# Shaping a minibinder against a helix-turn-helix protein

The starting design was an 89-residue helical minibinder, and its target was a DNA binding HTH (helix-turn-helix) domain-containing protein.

Target sequence: MKVQLENLVLHMYKTGIGYSEAVREFEKGFILTVLQGQKGNQVRAAQDLGMHRNTLRRMIHCLQIDIQPIRAVARRRPPQHALLDSPKKTERAL

Starting design: SREERNLRKFLRDFRVDLRQFRREARQIIRELRRTGDKREAFEALGFAMEEFMDGLRLDYKTYGPSERVFERGRRIFQRNVARTIRLIQ

Here is the predicted structure of the unmutated complex.
Amino acid sequence: MKVQLENLVLHMYKTGIGYSEAVREFEKGFILTVLQGQKGNQVRAAQDLGMHRNTLRRMIHCLQIDIQPIRAVARRRPPQHALLDSPKKTERAL
Amino acid sequence: SREERNLRKFLRDFRVDLRQFRREARQIIRELRRTGDKREAFEALGFAMEEFMDGLRLDYKTYGPSERVFERGRRIFQRNVARTIRLIQ
């Protein structure tokens, strides 16, 4: 972990990323990772981050993070099993 | 007093959370009107309800308002949920 982080920071420095931009990108990446792990639940994500959920909400706004795609991926989708019942119809048709 | 400060914090967080829930509910209804997908709308509502109740229970534990205050908050939330369910159905 420590060596990998040091290598990332060195790489960002060598590519000319400004300090404020680098901090913002790290914050965004970290917050996104925690939100994805909590399936977009901001209360649980804030607990994992060790901050109040109102603080997390402000950071999400400032970092322009869209929660809805994260929640949409996490939500159950109906399976397309209705089309898979076609083997039963095919078998009957024979 | 400490009790008064904690009650103010509970009510502040409740109001913020309820506003966020109402915003989410409006988005769920807009998406339902666009797609017609009631199953997705109920699933999204379930997610929003779980998130809200996680916050309310956490604040109850953290700030220690009376049981009566907590139950009043829960009833207000439940009315908002019922309204949203009627709009989905």
């Amino acid at each position: 972990m420590k060596v990998q982080l040091e290598n990332l920071v060195l790489h960002m420095y060598k590519t000319g990323i400004g300090y404020s931009e680098a901090v913002r990108e790290f914050e965004k990446g970290f917050i996104l990772t925690v939100l994805q792990g909590q399936k977009g639940n901001q209360v649980r994500a804030a607990q994992d981050l060790g901050m109040h959920r109102n603080t997390l909400r402000r950071m999400i706004h400032c970092l322009q993070i869209d929660i809805q795609p994260i929640r949409a991926v996490a939500r159950r989708r109906p399976p397309q099993h209705a089309l898979l019942d076609s083997p039963k119809k095919t078998e009957r048709a024979l | 007093s400490r009790e008064e400060r904690n009650l103010r914090k509970f009510l502040r967080d409740f109001r913020v959370d309820l506003r966020q829930f109402r915003r989410e509910a409006r988005q769920i209804i807009r998406e339902l009107r666009r797609t017609g997908d009631k199953r997705e709308a109920f699933e999204a509502l379930g997610f929003a309800m779980e998130e809200f109740m996680d916050g309310l229970r956490l604040d109850y534990k953290t700030y220690g308002p009376s049981e009566r205050v907590f139950e009043r908050g829960r009833r207000i939330f439940q009315r908002n949920v019922a309204r949203t369910i009627r709009l989905i159905q």

The binder lay with its first two helices against an arginine-rich surface. On helix 1, D13 hydrogen-bonded to target H52 and N54, while D17 and E24 formed salt bridges to target R53, R57 and R71. Helix 2 added bridges to target R44, R53, R71 and R75, along with packing from A44, F47 and L58.

All structures and outcomes here came from computation, not from measurement. Every substitution was made in the binder and judged against the current lead, initially the starting design.

## Round 1

V16T on helix 1 and D54L on helix 2 came out far behind in the prediction, with no dependable pose. V16 had only grazed the target, but D54 had hydrogen-bonded to target N41, packed against V43 and paired with R44. Leucine can supply neither polar interaction, which may have mattered.

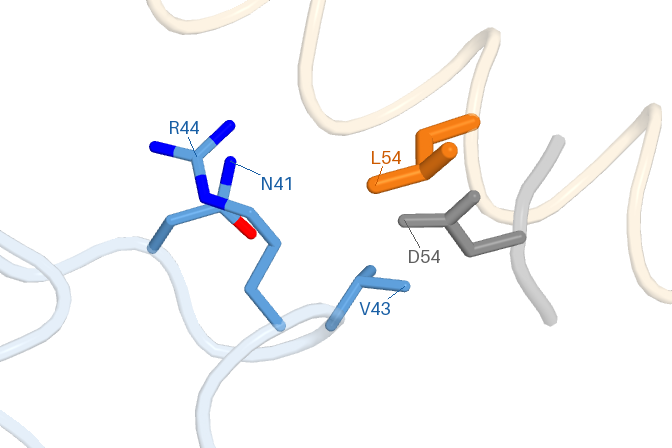
D54L near target N41, V43 and R44, with the old side chain gray, the new one orange and target residues blue. Only one of the repeated predictions is pictured each time, with dashes for its possible hydrogen bonds; the text follows the consensus of the predictions, so the two can differ.

## Round 2

D13N and V16I, both on helix 1, finished about level with the current lead, which stayed. The pose shifted, yet N13 kept the hydrogen bonds to target H52 and N54, suggesting that they needed no charge. The larger I16 packed against target N54 without evident benefit.

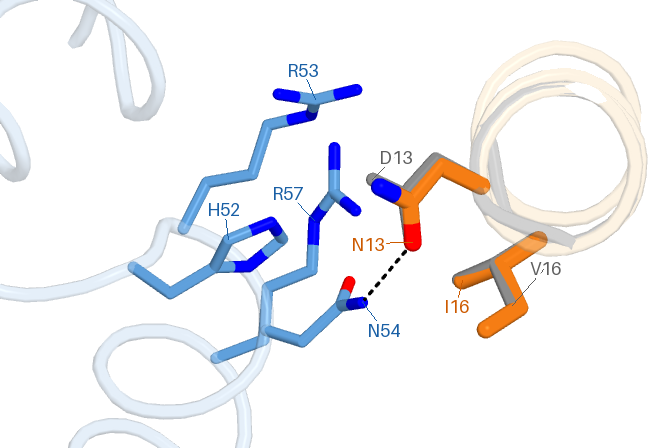
D13N and V16I near target H52 and N54, with the old binder overlaid on the new pose.

## Round 3

The prediction put F47Y and D59E, both on helix 2, far behind. F47 had rested against target G40, N41 and R71, and D59 had bridged to target R53. Either an added hydroxyl or a longer acid could have upset the fit, but no reliable pose remained to show which.

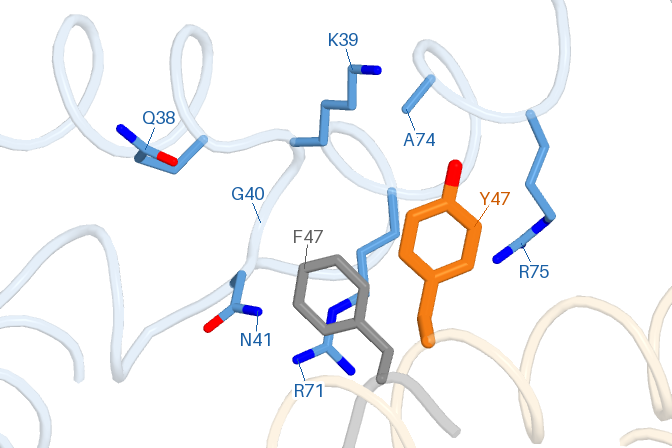
F47Y near target G40, N41 and R71.

## Round 4

D17E and Q20E on helix 1, with Y63F on helix 2, came out behind. In a shifted pose, E17 still paired with target R53 and R57, E20 added a bridge to R57, and binder D13 gained one to R53. F63 lost the tyrosine's faint contact with target H52. Extra salt bridges did not guarantee a better design.

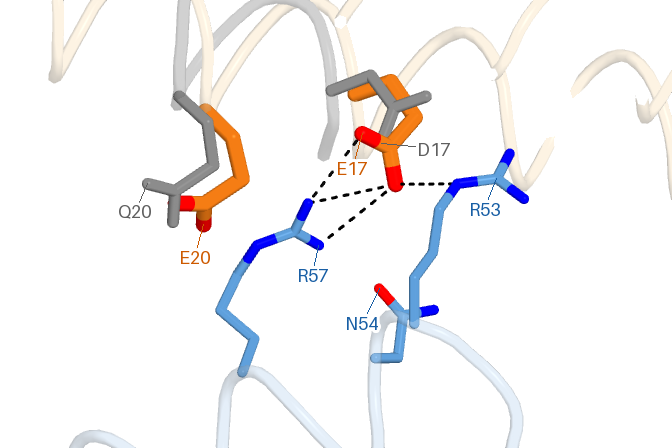
D17E and Q20E near target R53 and R57.

## Round 5

E24R on helix 1 and E40D on helix 2 came out ahead in the prediction and were carried forward. The pose shifted: D40 kept the bridge to target R75 and now packed against it, as binder E50 did against target R44. R24 still hydrogen-bonded to target Q68 and packed on R71, but traded a salt bridge for positive charge near R71 and R75. Closer packing may have outweighed that repulsion.

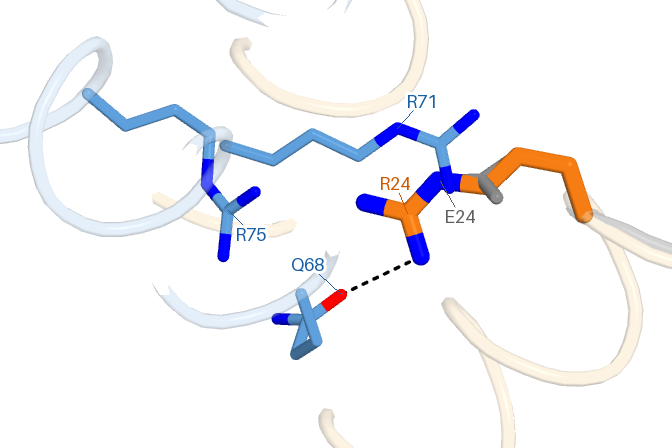
E24R near target Q68, R71 and R75, with the old binder overlaid on the new pose.

## Round 6

With R12F on helix 1 and D54N on helix 2, the design fell far behind and had no trustworthy pose. R12 had made no lasting target contact. Asparagine kept the shape of D54 but not the charge that paired with target R44, a possible cost that could not be separated from R12F.

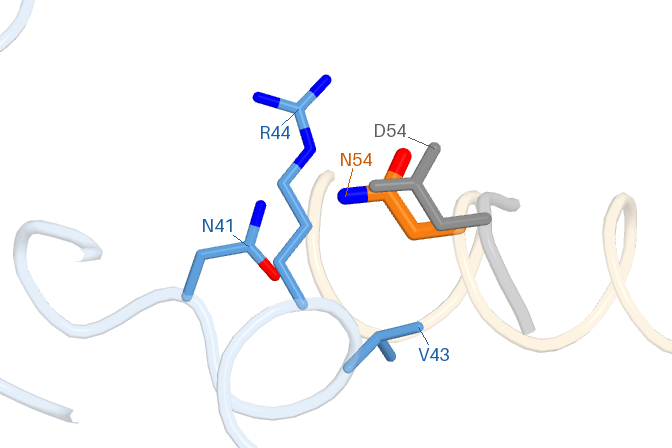
D54N near target N41, V43 and R44.

## Round 7

D40S and E50V on helix 2 landed far behind the current lead. The acids had paired with target R75 and R44, respectively. Neither serine nor valine can form a salt bridge, which plausibly explained why no convincing pose emerged.

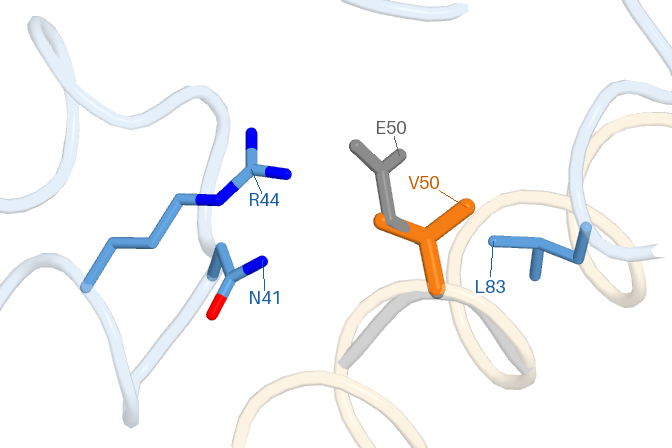
E50V near target N41 and R44, overlaid on the earlier pose.

## Round 8

F47Q and D54S on helix 2, with I85K on helix 3, moved ahead in the prediction and became the current lead. F47 had been packing against target K39, A74 and R75. Glutamine kept the R75 packing and used its amide to hydrogen-bond to R75 and the backbone of R71.

S54 retained only the packing on target V43, so an acid was not essential there, while position 85 stayed clear of the target. Binder R39 and E51 gained packing on target R77 and Q42, respectively, and E50 lost its packing on R44. The new hydrogen bonds were a plausible, though untested, source of the gain.

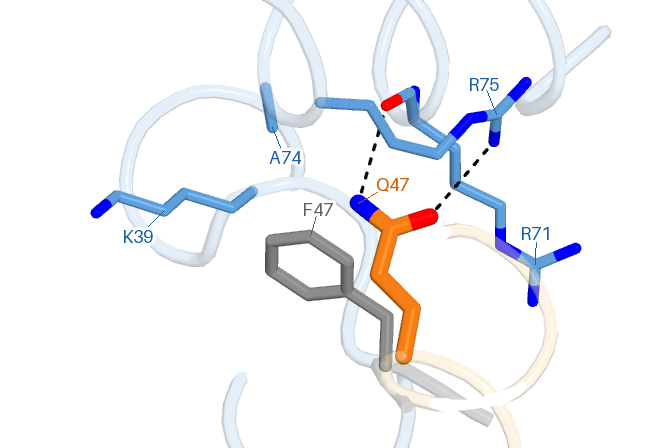
F47Q near target K39, R71, A74 and R75.

## Round 9

Q27R on helix 1 and E43A on helix 2 came out far behind, without a dependable pose. Q27 had just brushed target Q68, whereas E43 had packed on target R75 and bridged to R77. Removing an acid while adding a base probably suited this positive surface poorly.

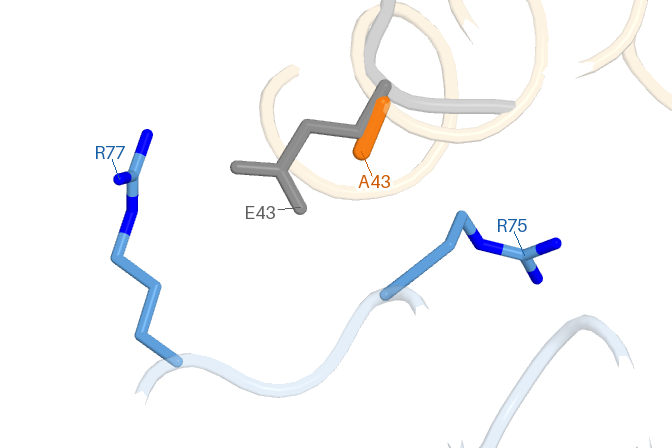
E43A near target R75 and R77, overlaid on the earlier pose.

## Round 10

R24E and Q27R on helix 1, plus K61R on helix 2, trailed far behind in the prediction. Glutamate should have relieved the repulsion between R24 and target R71 and R75, and K61 had no stable contact, yet no reliable pose was found. Suspicion fell on Q27R, near target Q68 and shared with round 9.

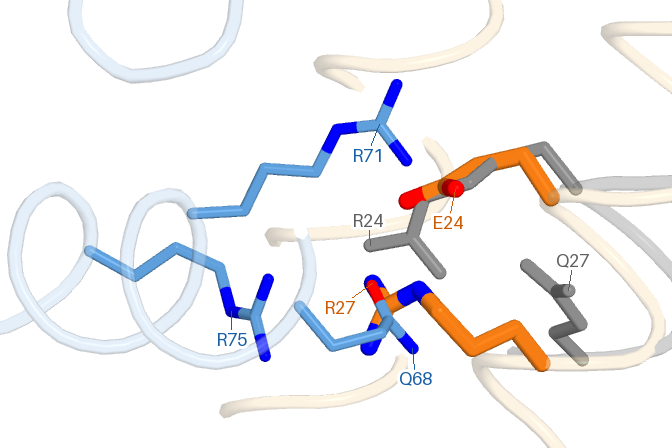
R24E and Q27R near target Q68, R71 and R75, overlaid on the earlier pose.

## Round 11

The prediction placed R24V on helix 1 and A44G on helix 2 far behind. R24 had packed on target R71 and A44 on target R75. Shorter side chains offered less surface, and glycine tends to loosen helices, so either could have contributed to the uncertain pose.

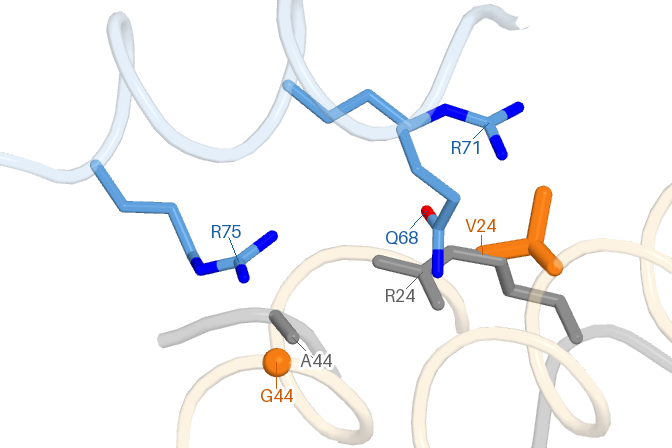
R24V and A44G near target Q68, R71 and R75, overlaid on the earlier pose.

## Round 12

D40E, Q47D and E51D, all on helix 2, finished far behind, with no credible pose. Position 40 kept a charge suited to target R75. However, D47 lacked the amide that could donate a hydrogen bond to the target R71 backbone, and D51 may have been too short to span target N41, Q42 and R71 as E51 had.

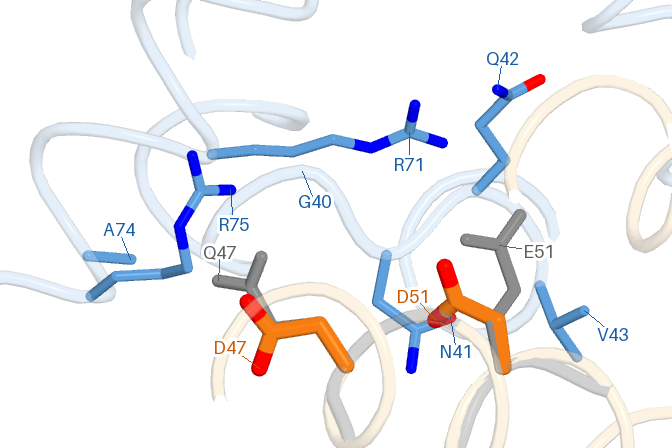
E51D and Q47D near target N41, Q42, R71 and R75, overlaid on the earlier pose.

## Round 13

Q27N on helix 1 and A44L on helix 2 came out far behind in the prediction. N27 lost the glancing contact with target Q68. L44 packed on target R75 as alanine had, but binder Q47 lost its hydrogen bond to R75, and binder R39 its packing on target R77. The bulkier leucine may have disturbed this patch.

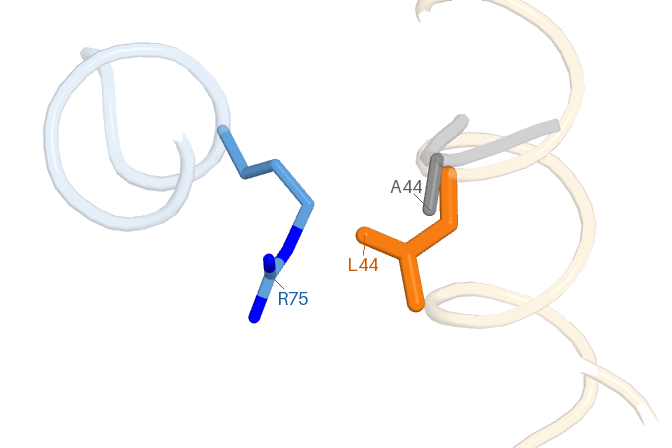
A44L beside target R75.

## Round 14

G55R and D59E on helix 2 left the design far behind, its pose unresolved. G55 had lain at the edge of contact with target V43 and R53, where arginine would bring bulk and like charge. Lengthening D59, the partner of R53, had also accompanied the setback in round 3.

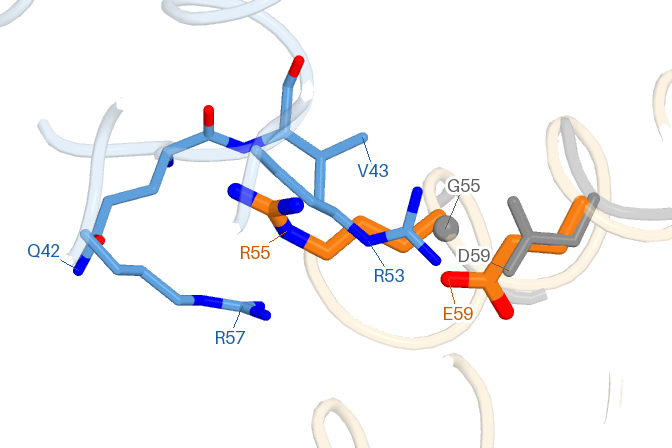
G55R and D59E near target V43 and R53, overlaid on the earlier pose.

## Round 15

Far behind in the prediction came Q47D and E50Q, both on helix 2, with no secure pose. They removed the amide that hydrogen-bonded to target R71 and R75 and the charge that paired with target R44. Net charge was unchanged, suggesting that the placement of each group mattered.

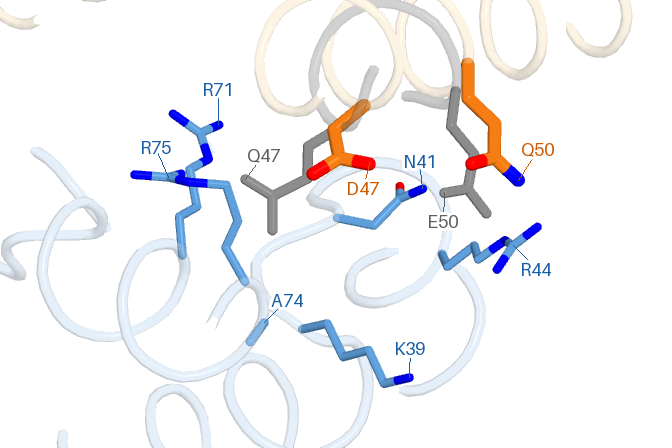
Q47D and E50Q near target R44, R71 and R75.

## Round 16

Q20F and R24E on helix 1 came out ahead and were kept. F20 packed on target R57 as glutamine had, now offering an aromatic ring, a good partner for arginine. E24 replaced repulsion with a bridge to target R71 and a hydrogen bond to Q68.

Binder Q27 and Q47 gained packing on target Q68 and R71, respectively, while R39 and E51 lost theirs on R77 and Q42. The credit could not be divided, but R24E was probably not the trouble in round 10.

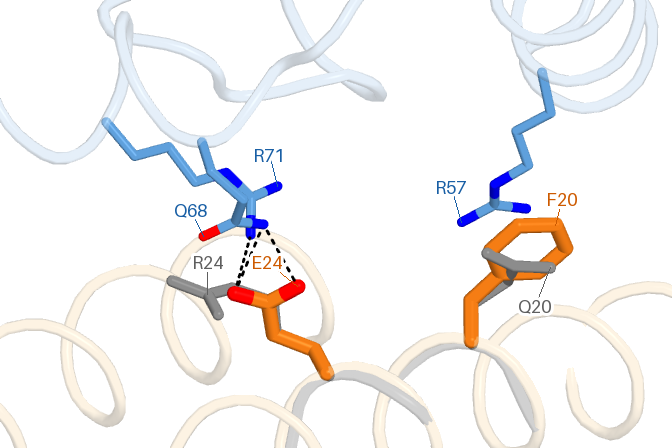
R24E and Q20F near target R57, Q68 and R71, with the old binder overlaid on the new pose.

## Round 17

V16Y and D17Q on helix 1 dropped far behind the current lead and gave no reliable pose. Tyrosine added bulk where valine had skimmed target N54 and R57. Glutamine removed the charge that had bridged target R53 and R57, a likely loss.

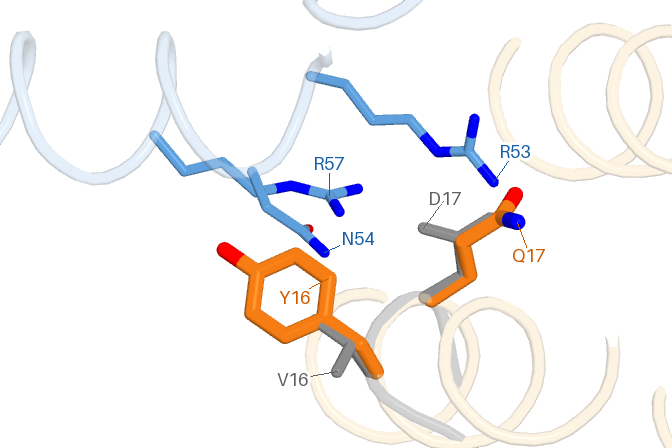
D17Q and V16Y near target R53, N54 and R57, overlaid on the earlier pose.

## Round 18

V16A on helix 1, with E43R and E50K on helix 2, came out far behind in the prediction. Alanine trimmed a marginal contact, while the charge reversals replaced the acidic partners of target R77 and R44. Repulsion was the likeliest reason that no firm pose appeared.

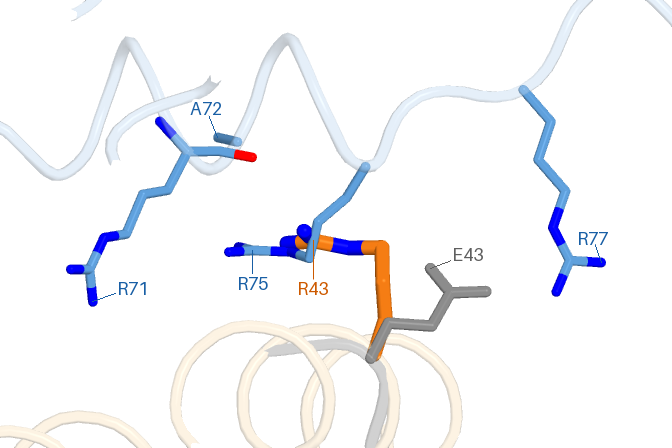
E43R near target R75 and R77, overlaid on the earlier pose.

## Round 19

Q27L on helix 1, with L58T and D59Q on helix 2, ended far behind, lacking a dependable pose. Q27 had packed on target Q68, L58 had packed on target Q47, and D59 had paired with target R53. Reduced packing or the missing charge could each have contributed.

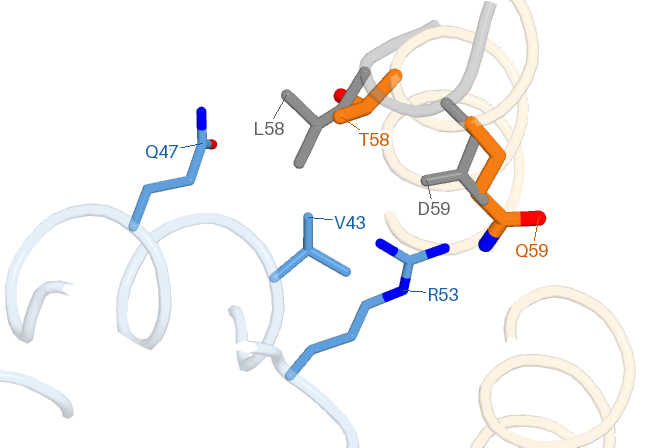
L58T and D59Q near target V43, Q47 and R53, overlaid on the earlier pose.

## What this target wants from a binder

The best design was that of round 16, far ahead of the start and with a confidently predicted interface. It carried Q20F, E40D, F47Q, D54S and I85K, with position 24 back at glutamate.

Final design: SREERNLRKFLRDFRVDLRFFRREARQIIRELRRTGDKRDAFEALGQAMEEFMSGLRLDYKTYGPSERVFERGRRIFQRNVARTKRLIQ

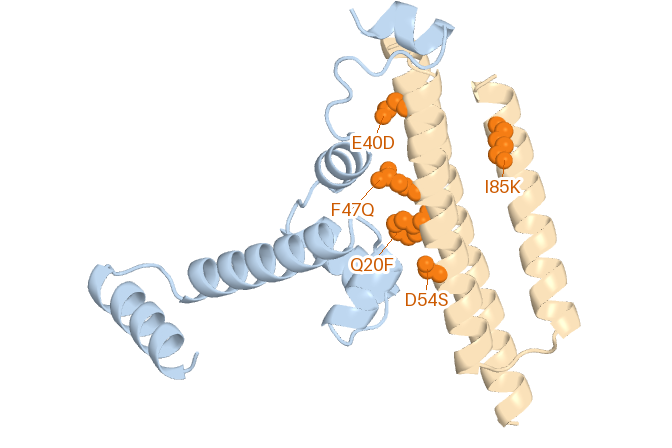
The final complex, with the target pale blue, the binder pale orange and side chains that differ from the start as orange spheres.

The predictions favored acids placed to meet the target's arginines: binder D17 with R53 and R57, D59 with R53, E24 and E51 with R71, D40 with R75, E43 with R77, and E50 with R44. Position 24 also tolerated arginine.

Among these, the favored design used a hydrogen-bonding residue at 13, an aromatic ring at 20 against target R57, and glutamine at 47 to engage target R71 and R75. Small A44 and S54 fitted against target R75 and V43, while Q27 and L58 packed on target Q68 and Q47.

Substitutions always came in groups, so individual preferences remained inferences. On that evidence, the predictions argued against removing or reversing the acids at 17, 43, 50 and 59, lengthening D59, shortening E51, placing aspartate at 47, using glycine or leucine at 44, and introducing arginine at 27 or 55.